Mutational analysis of a minibinder against a bacterial DUF2249 domain-containing protein

The starting design is an 82-residue minibinder that lays five β-strands against the helices and adjoining loops of its target, a bacterial DUF2249 domain-containing protein. All structures and effects here are computed rather than measured, with each effect taken from a comparison of predicted interfaces.

Target sequence: MIQTNAIKVIDGRGLEPPEPFMLMMEALNGSCPGEATLLLLLREPFPLYHALDAGGFAYQTRHAADGTVEILGWRSPE

Starting design: MILEVKLKIFEGNKNATVYVLKILYRDKDGKLKELAITIIREIKDGKIIDFDYIRILEVDPKTGKRKLIGEGDAVIIKPLNQ

Co-folded model of the target and the binder:
């Protein structure tokens, strides 16, 4: 469980790769522990998952009823 | 004809680095395109492991909007000491 004071939201549903990837990485690399970033997409971003794992970020993916893929990312407590 | 090259580097932990390379170019038919290459480089067990995610996008010259028209992925492994 994370404690977060703010969730930054990135709507990437109108963007093509690699733009949502870059925005998510920039936001997470600029974040503090306890801050989370929510990325909205229309498909699973497998390269992003790999980069998050390699960079020490945790994530949780949820599929919304309208087809949106919601990826919540934050710095891993590790 | 290459028009623009952009490189962004995201430092991961000490064992991983992410590179995003974008090349804006005109093909032989004059169409505006972008080659986007994401490389996730890991160093593990004495090896360099590059995970390459390659995307080709058609770019609308009037609006700048991108449309994905091709993609490919690769894993390249080589020994750290060559």
């Amino acid at each position: 469980m994370i404690q977060t004071n703010a969730i930054k939201v990135i709507d990437g549903r109108g963007l093509e790769p690699p733009e949502p990837f870059m925005l998510m990485m920039e936001a997470l690399n600029g974040s503090c522990p306890g801050e989370a970033t929510l990325l909205l997409l229309l498909r699973e971003p497998f390269p992003l998952y790999h980069a998050l794992d390699a960079g020490g970020f945790a994530y949780q993916t949820r599929h919304a009823a309208d087809g949106t893929v919601e990826i919540l990312g934050w710095r891993s407590p590790e | 004809m290459i028009l623009e090259v952009k490189l962004k580097i995201f430092e991961g932990n000490k064992n991983a680095t992410v590179y995003v390379l974008k090349i804006l170019y005109r093909d032989k038919d004059g169409k505006l395109k972008e080659l986007a290459i994401t490389i996730i480089r890991e160093i593990k067990d004495g090896k360099i492991i590059d995970f390459d995610y390659i995307r080709i996008l058609e770019v609308d010259p009037k609006t700048g909007k991108r449309k994905l028209i091709g993609e490919g992925d690769a894993v390249i492994i080589k020994p750290l000491n060559q």

On the first two strands, binder K8, F10, V18 and V20 together cover target P18 and the helical residues F21, M22, M25 and E26, while binder K22 forms a salt bridge with target E19. On the third, binder A36 and T38 meet target P18 and F21, respectively. Binder A16, I40, E42, F51 and Y53 face a second helical stretch, comprising target P47, H50, A51 and A54, and binder L57 and R66 rest against the target loop residue E16. Mutations always refer to the binder, and each mutant is compared with its parent, the best design up to that point.

R66K is predicted to destabilize the complex severely. The parent's arginine, on strand 5, lies against target E16, whereas the lysine mutant cannot be placed on the target with confidence. Both side chains are positive, so the longer reach or flat guanidinium group of arginine may matter more than charge alone.

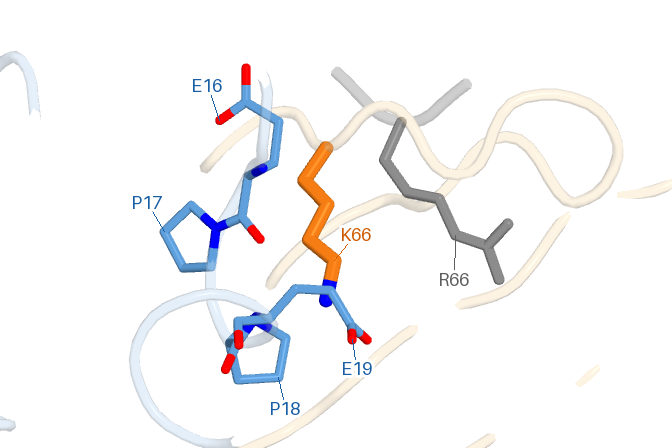
R66K laid onto the parent's pose near target E16, P17, P18 and E19, with the old side chain in gray, the new one in orange and target residues in blue. Each close-up shows one of several predicted models, with close polar atoms joined by dashes; only those that persist from model to model count as bonds in the text.

With T38I, predicted affinity is much higher. Threonine at this strand 3 position touches target F21; isoleucine keeps that contact and also reaches target P18, and binder Y53 gains packing against target H50. Isoleucine retains the β-branching that suits a strand while replacing a hydroxyl with hydrocarbon, which probably makes a better match for the two nonpolar rings. T38I is carried forward.

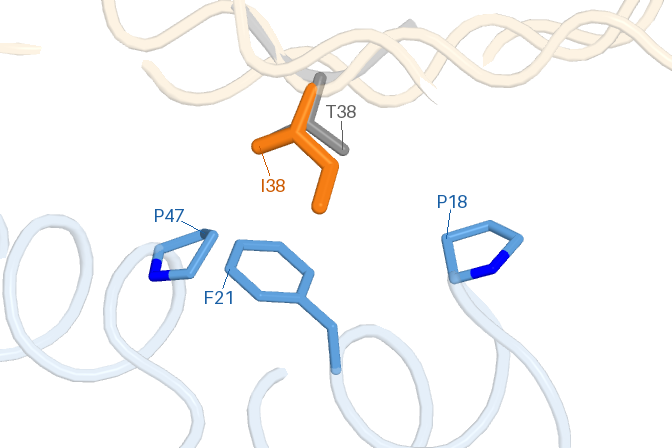
T38I with target P18, F21 and P47.

The modelled interface deteriorates sharply with F51S. The strand 4 phenylalanine rests on target H50, and the serine mutant has no reliable binding mode. This parent appears to depend on the aromatic contact, which a small polar side chain does not by itself replace.

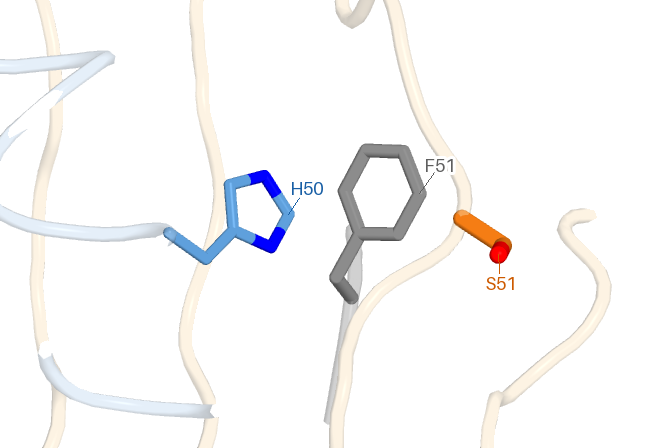
F51S laid onto the parent's pose beside target H50.

F10N is predicted to weaken binding greatly. In the parent, F10 on strand 1 spans target M22, M25 and E26, but with asparagine the position of the binder becomes uncertain. Methionines pack well around aromatic rings, and a short polar amide is probably a poor partner for them.

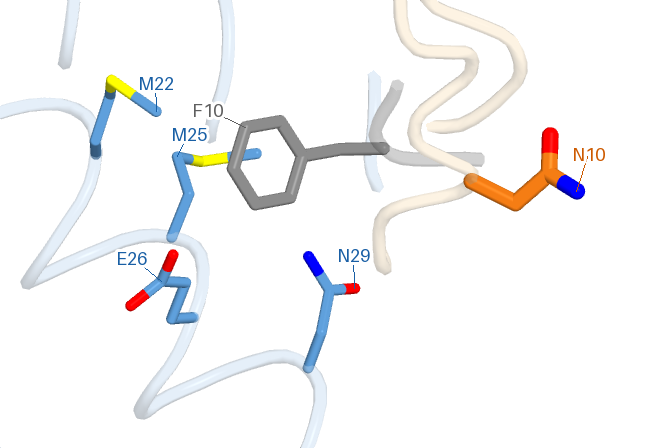
F10N superimposed on the parent's pose, with target M22, M25, E26 and N29.

For L68A, predicted affinity is lower. The strand 5 leucine only grazes target E16, P17 and R43, and alanine retains just a marginal contact with the first of these. Binder Y53 also loses its packing against target H50. The leucine may help to seat the edge of the sheet, although such light contacts do not fully explain the effect.

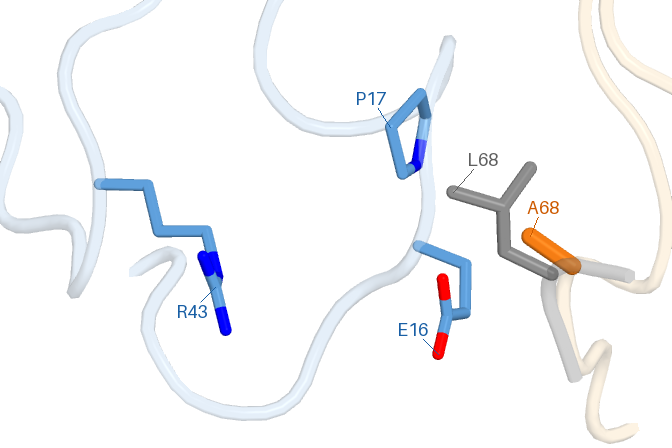
L68A with target E16, P17 and R43.

The double mutant V18P/I38Y is predicted to form a far less stable complex. Both parent residues contact target F21, with binder I38 also touching target P18, and no dependable arrangement emerges once they are replaced. Proline removes a backbone hydrogen-bond donor from strand 2, and tyrosine may be too bulky for the space that isoleucine fills. Either could be responsible.

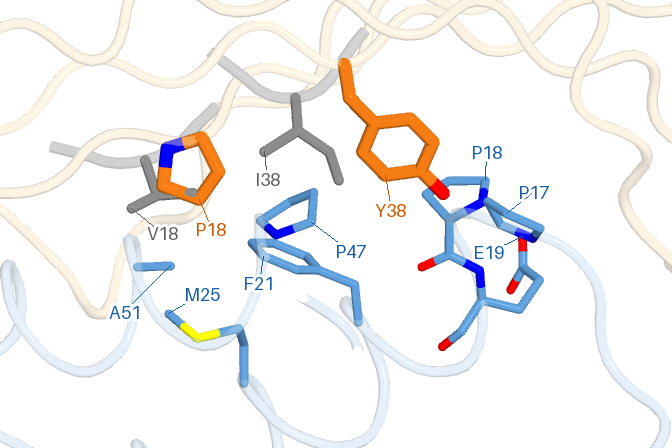
V18P and I38Y laid onto the parent's pose, with target residues including P18, F21, M25 and P47.

Combining K8F with F51H lowers predicted affinity steeply. Binder K8 lies along target M22 and binder F51 against target H50 in the parent, while the mutant's placement is too uncertain to assign contacts. Histidine is smaller and more polar than phenylalanine, and a rigid ring at position 8 may fit poorly, but the two effects cannot be separated.

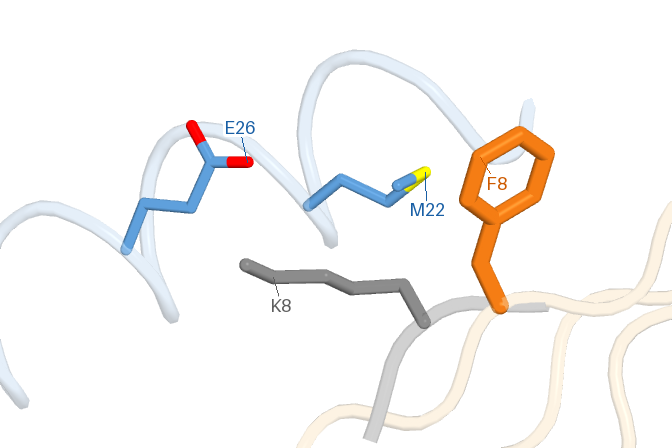
K8F laid onto the parent's pose near target M22 and E26.

G12T together with Y53L makes the modelled interface deteriorate markedly. Threonine adds a contact with target G55 where glycine had no steady partner, and binder K8 gains packing against target E26. Leucine at position 53 still touches target P47 but loses the tyrosine's packing and hydrogen bond to target H50, and the hydrogen bond from binder E42 to that histidine also disappears. The losses around the histidine plausibly outweigh the gains on strand 1.

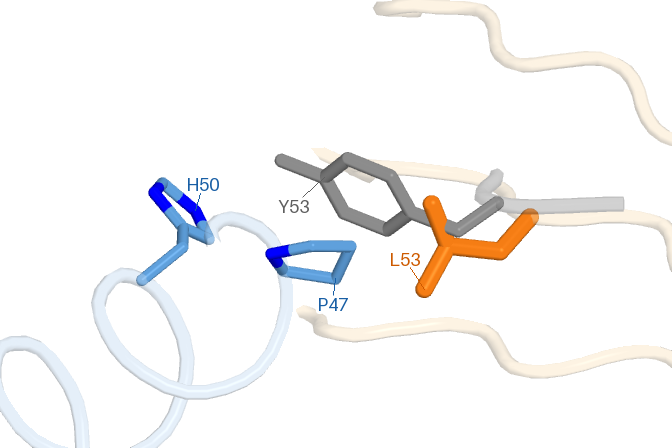
Y53L with target P47 and H50.

N13K paired with Y53S is predicted to weaken binding substantially. Binder N13 only brushes target G55 and R75, whereas lysine contacts target G56 and forms a backbone-to-backbone hydrogen bond with target A54. Serine keeps the contact with target P47, but positions 53 and 42 again lose their hold on target H50. Neither this mutant nor the previous one isolates position 53, yet their shared losses suggest that the tyrosine's long ring and terminal hydroxyl help to organize this site.

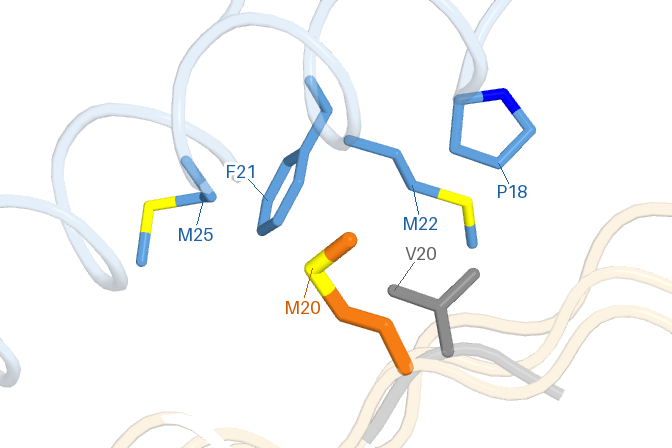
V20M with target P18, F21, M22 and M25.



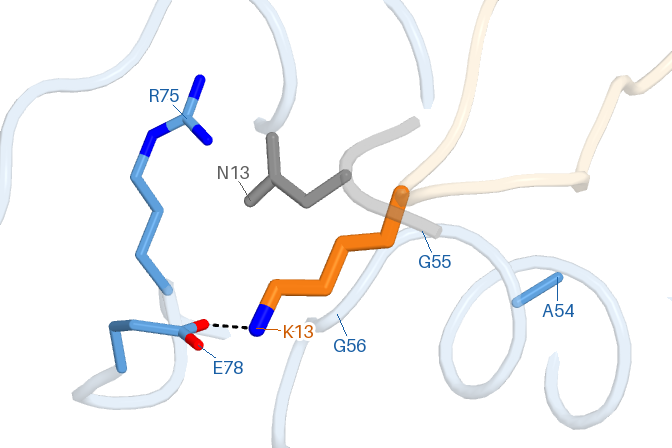
N13K with target A54, G55, G56, R75 and E78.

V20M with L68E, made from the same parent just before N13K/Y53S, is predicted to destabilize the complex greatly. Binder V20 sits among target P18, F21 and M22, binder L68 lightly touches target E16, P17 and R43, and the mutant finds no convincing fit. Methionine may overfill the valine's space, and glutamate may be repelled by target E16; neither is tested alone.

Predicted affinity is far lower for F10L/R66L. The mutations replace the ring that covers target M22, M25 and E26 and the arginine beside target E16, leaving the binder without a well-defined position. The result agrees with the single mutants at both sites, but does not show whether either leucine would be tolerated alone.

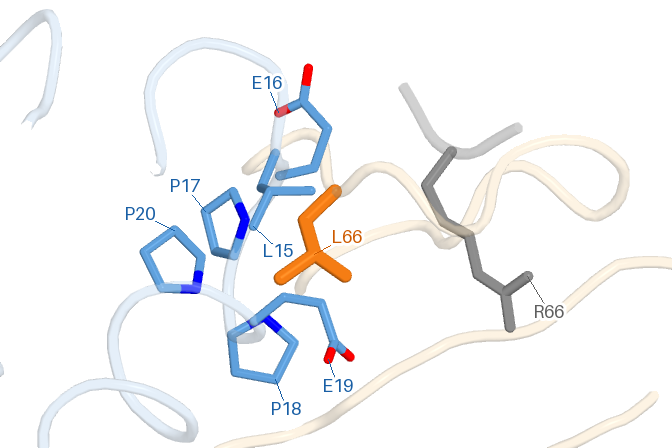
R66L laid onto the parent's pose, with target L15 through P20.

The modelled interface improves with G12L. Glycine has no steady contact with the target, whereas leucine reaches from strand 1 to both target M25 and G55. It thus bridges the two helical stretches, probably extending the nonpolar patch begun by binder F10. G12L joins T38I in the parent.

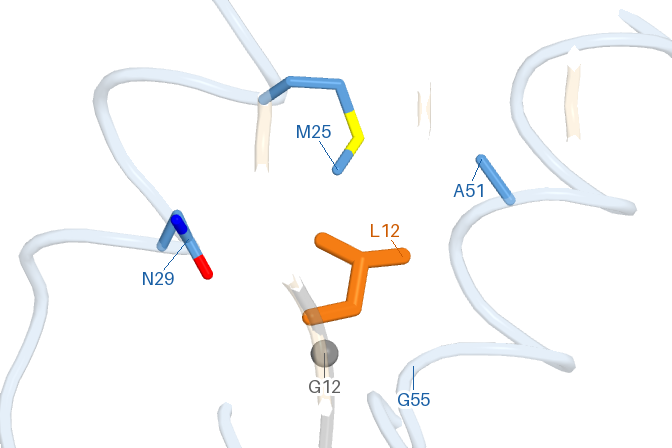
G12L with target M25, N29, A51 and G55.

F51S combined with R55F is predicted to strengthen binding. Serine keeps only a glancing contact with target H50, and phenylalanine takes over the arginine's contact with target P17. Elsewhere, binder E11 gains a backbone hydrogen bond to target N29, and binder E71 a salt bridge with target R43. Aromatic rings stack well on proline, so R55F may more than offset a mutation that was harmful alone. However, the parent now also contains L12, and R55F is not tested separately. Both mutations are carried forward.

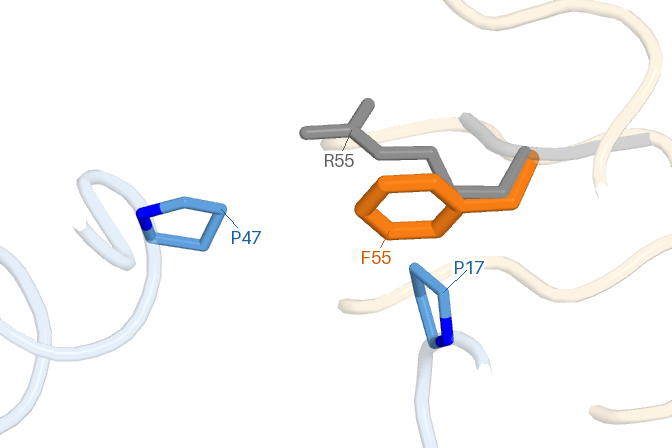
R55F with target P17 and P47.

E71W is predicted to destabilize the complex strongly. The strand 5 glutamate pairs with target R43 in the parent, and the tryptophan mutant cannot be positioned reliably. Loss of the charge pair is a likely cause, though the bulk of the indole ring may contribute.

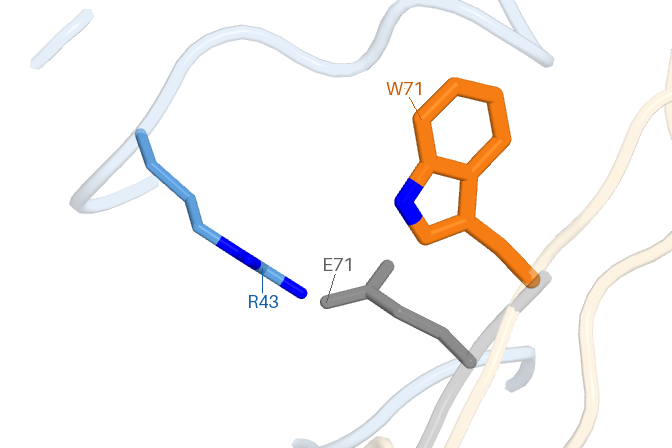
E71W laid onto the parent's pose beside target R43.

In the K8R/E42P mutant, the modelled interface deteriorates severely. The parent's K8 touches target M22 and forms a salt bridge with target E26, while its E42 hydrogen-bonds to target H50 and lies against target A54. The mutant gives no trustworthy geometry. Arginine preserves the charge at position 8, whereas proline cannot make the glutamate's hydrogen bond and may distort strand 3, so E42P is the likelier, though unproven, cause.

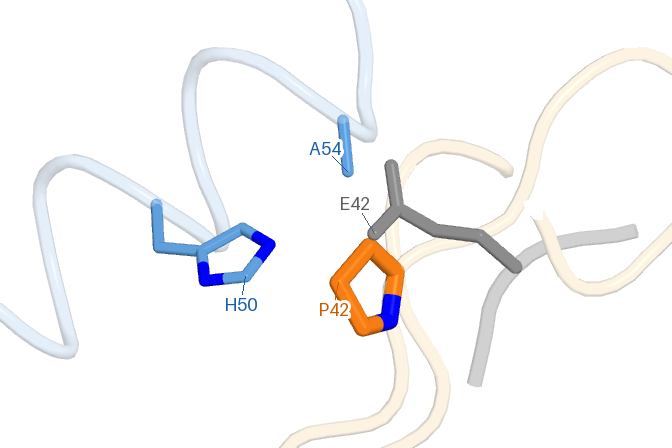
E42P superimposed on the parent's pose, with target H50 and A54.

K8V leaves predicted affinity about the same. Valine maintains the contact with target M22 but gives up the salt bridge to target E26. That charge pair may contribute little, or valine's preference for strands may compensate for its loss. The parent keeps K8.

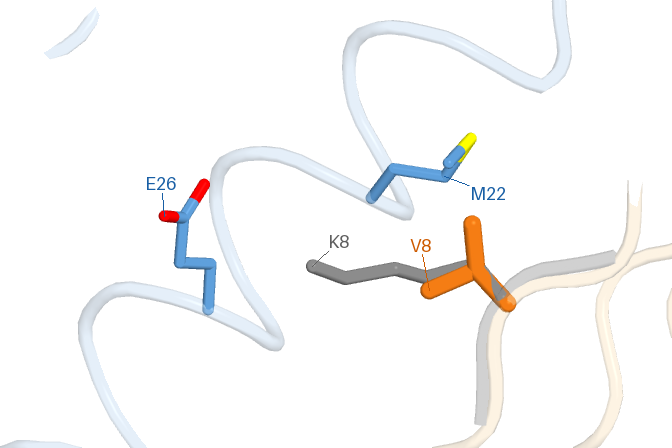
K8V with target M22 and E26.

D50Y with G72Y has no appreciable effect on the modelled interface. These positions, on strands 4 and 5, make no steady target contact before or after mutation, which probably explains why the added rings make little difference. Neither is retained.

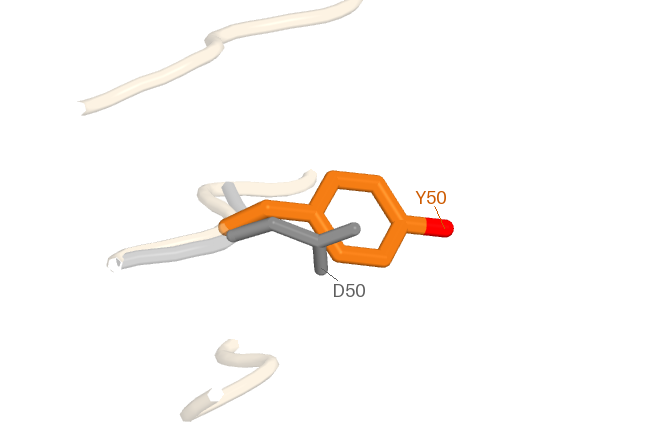
D50Y, with no target residue close enough to be drawn.

Predicted binding strength is essentially unchanged by V20I. Isoleucine contacts target P18, F21 and M22 just as valine does, and binder K8 gains packing against target E26. The site seems to accept a slightly larger β-branched side chain without benefiting from it, and the parent keeps V20.

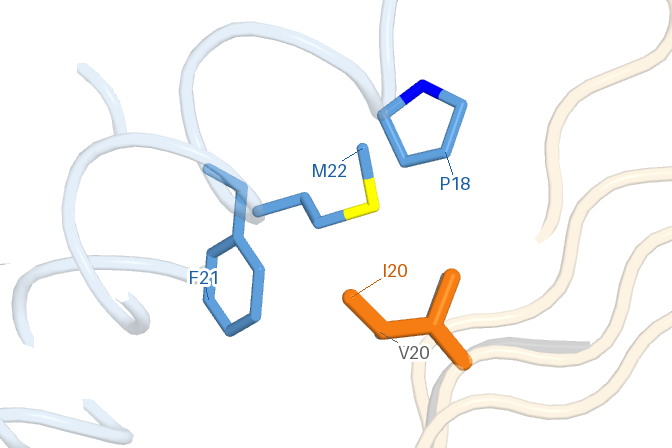
V20I with target P18, F21 and M22.

F10E is predicted to weaken binding drastically. With glutamate in place of the ring that covers target M22, M25 and E26, the binder has no clear placement. A carboxylate is probably ill suited to the methionines and may also be repelled by target E26, in keeping with a preference for a large nonpolar side chain here.

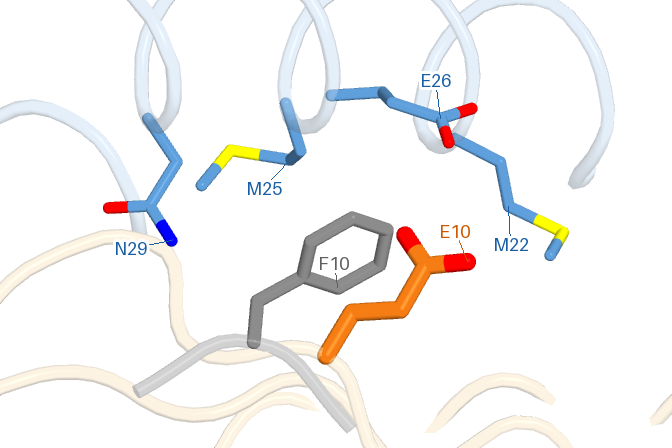
F10E laid onto the parent's pose near target M22, M25, E26 and N29.

The best design in the series carries G12L, T38I, F51S and R55F. Its interface is modelled with confidence, and its predicted affinity is much higher than that of the starting design.

Final design: MILEVKLKIFELNKNATVYVLKILYRDKDGKLKELAIIIIREIKDGKIIDSDYIFILEVDPKTGKRKLIGEGDAVIIKPLNQ

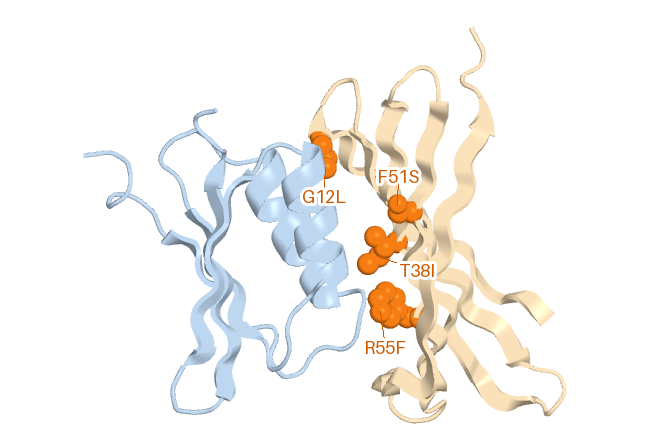
The whole final complex, with the target in pale blue, the binder in pale orange and the side chains that differ from the start as orange spheres.

The predictions favor a sheet that presents a continuous nonpolar surface to target P18, F21, M22 and M25. In the binder, this means phenylalanine at position 10, leucine at 12, valine at 18, valine or isoleucine at 20, and isoleucine rather than threonine at 38. Around this core, they favor binder Y53 and E42 as hydrogen-bond partners for target H50, binder E71 opposite target R43, and arginine at binder position 66 beside target E16. Target P17 is covered by binder L68 and F55, although the benefit of F55 is seen only together with S51.

The predictions disfavor polar or acidic residues at binder position 10, alanine at 68, lysine at 66 and tryptophan at 71, and they tolerate the loss of F51 only in designs that also carry L12 and F55. On the less direct evidence of double mutants, they also argue against proline in the contacting strands, shorter side chains at 53, and tyrosine at 38 or methionine at 20. Valine at position 8 and tyrosines at the noncontacting positions 50 and 72 are accepted, but bring no predicted gain.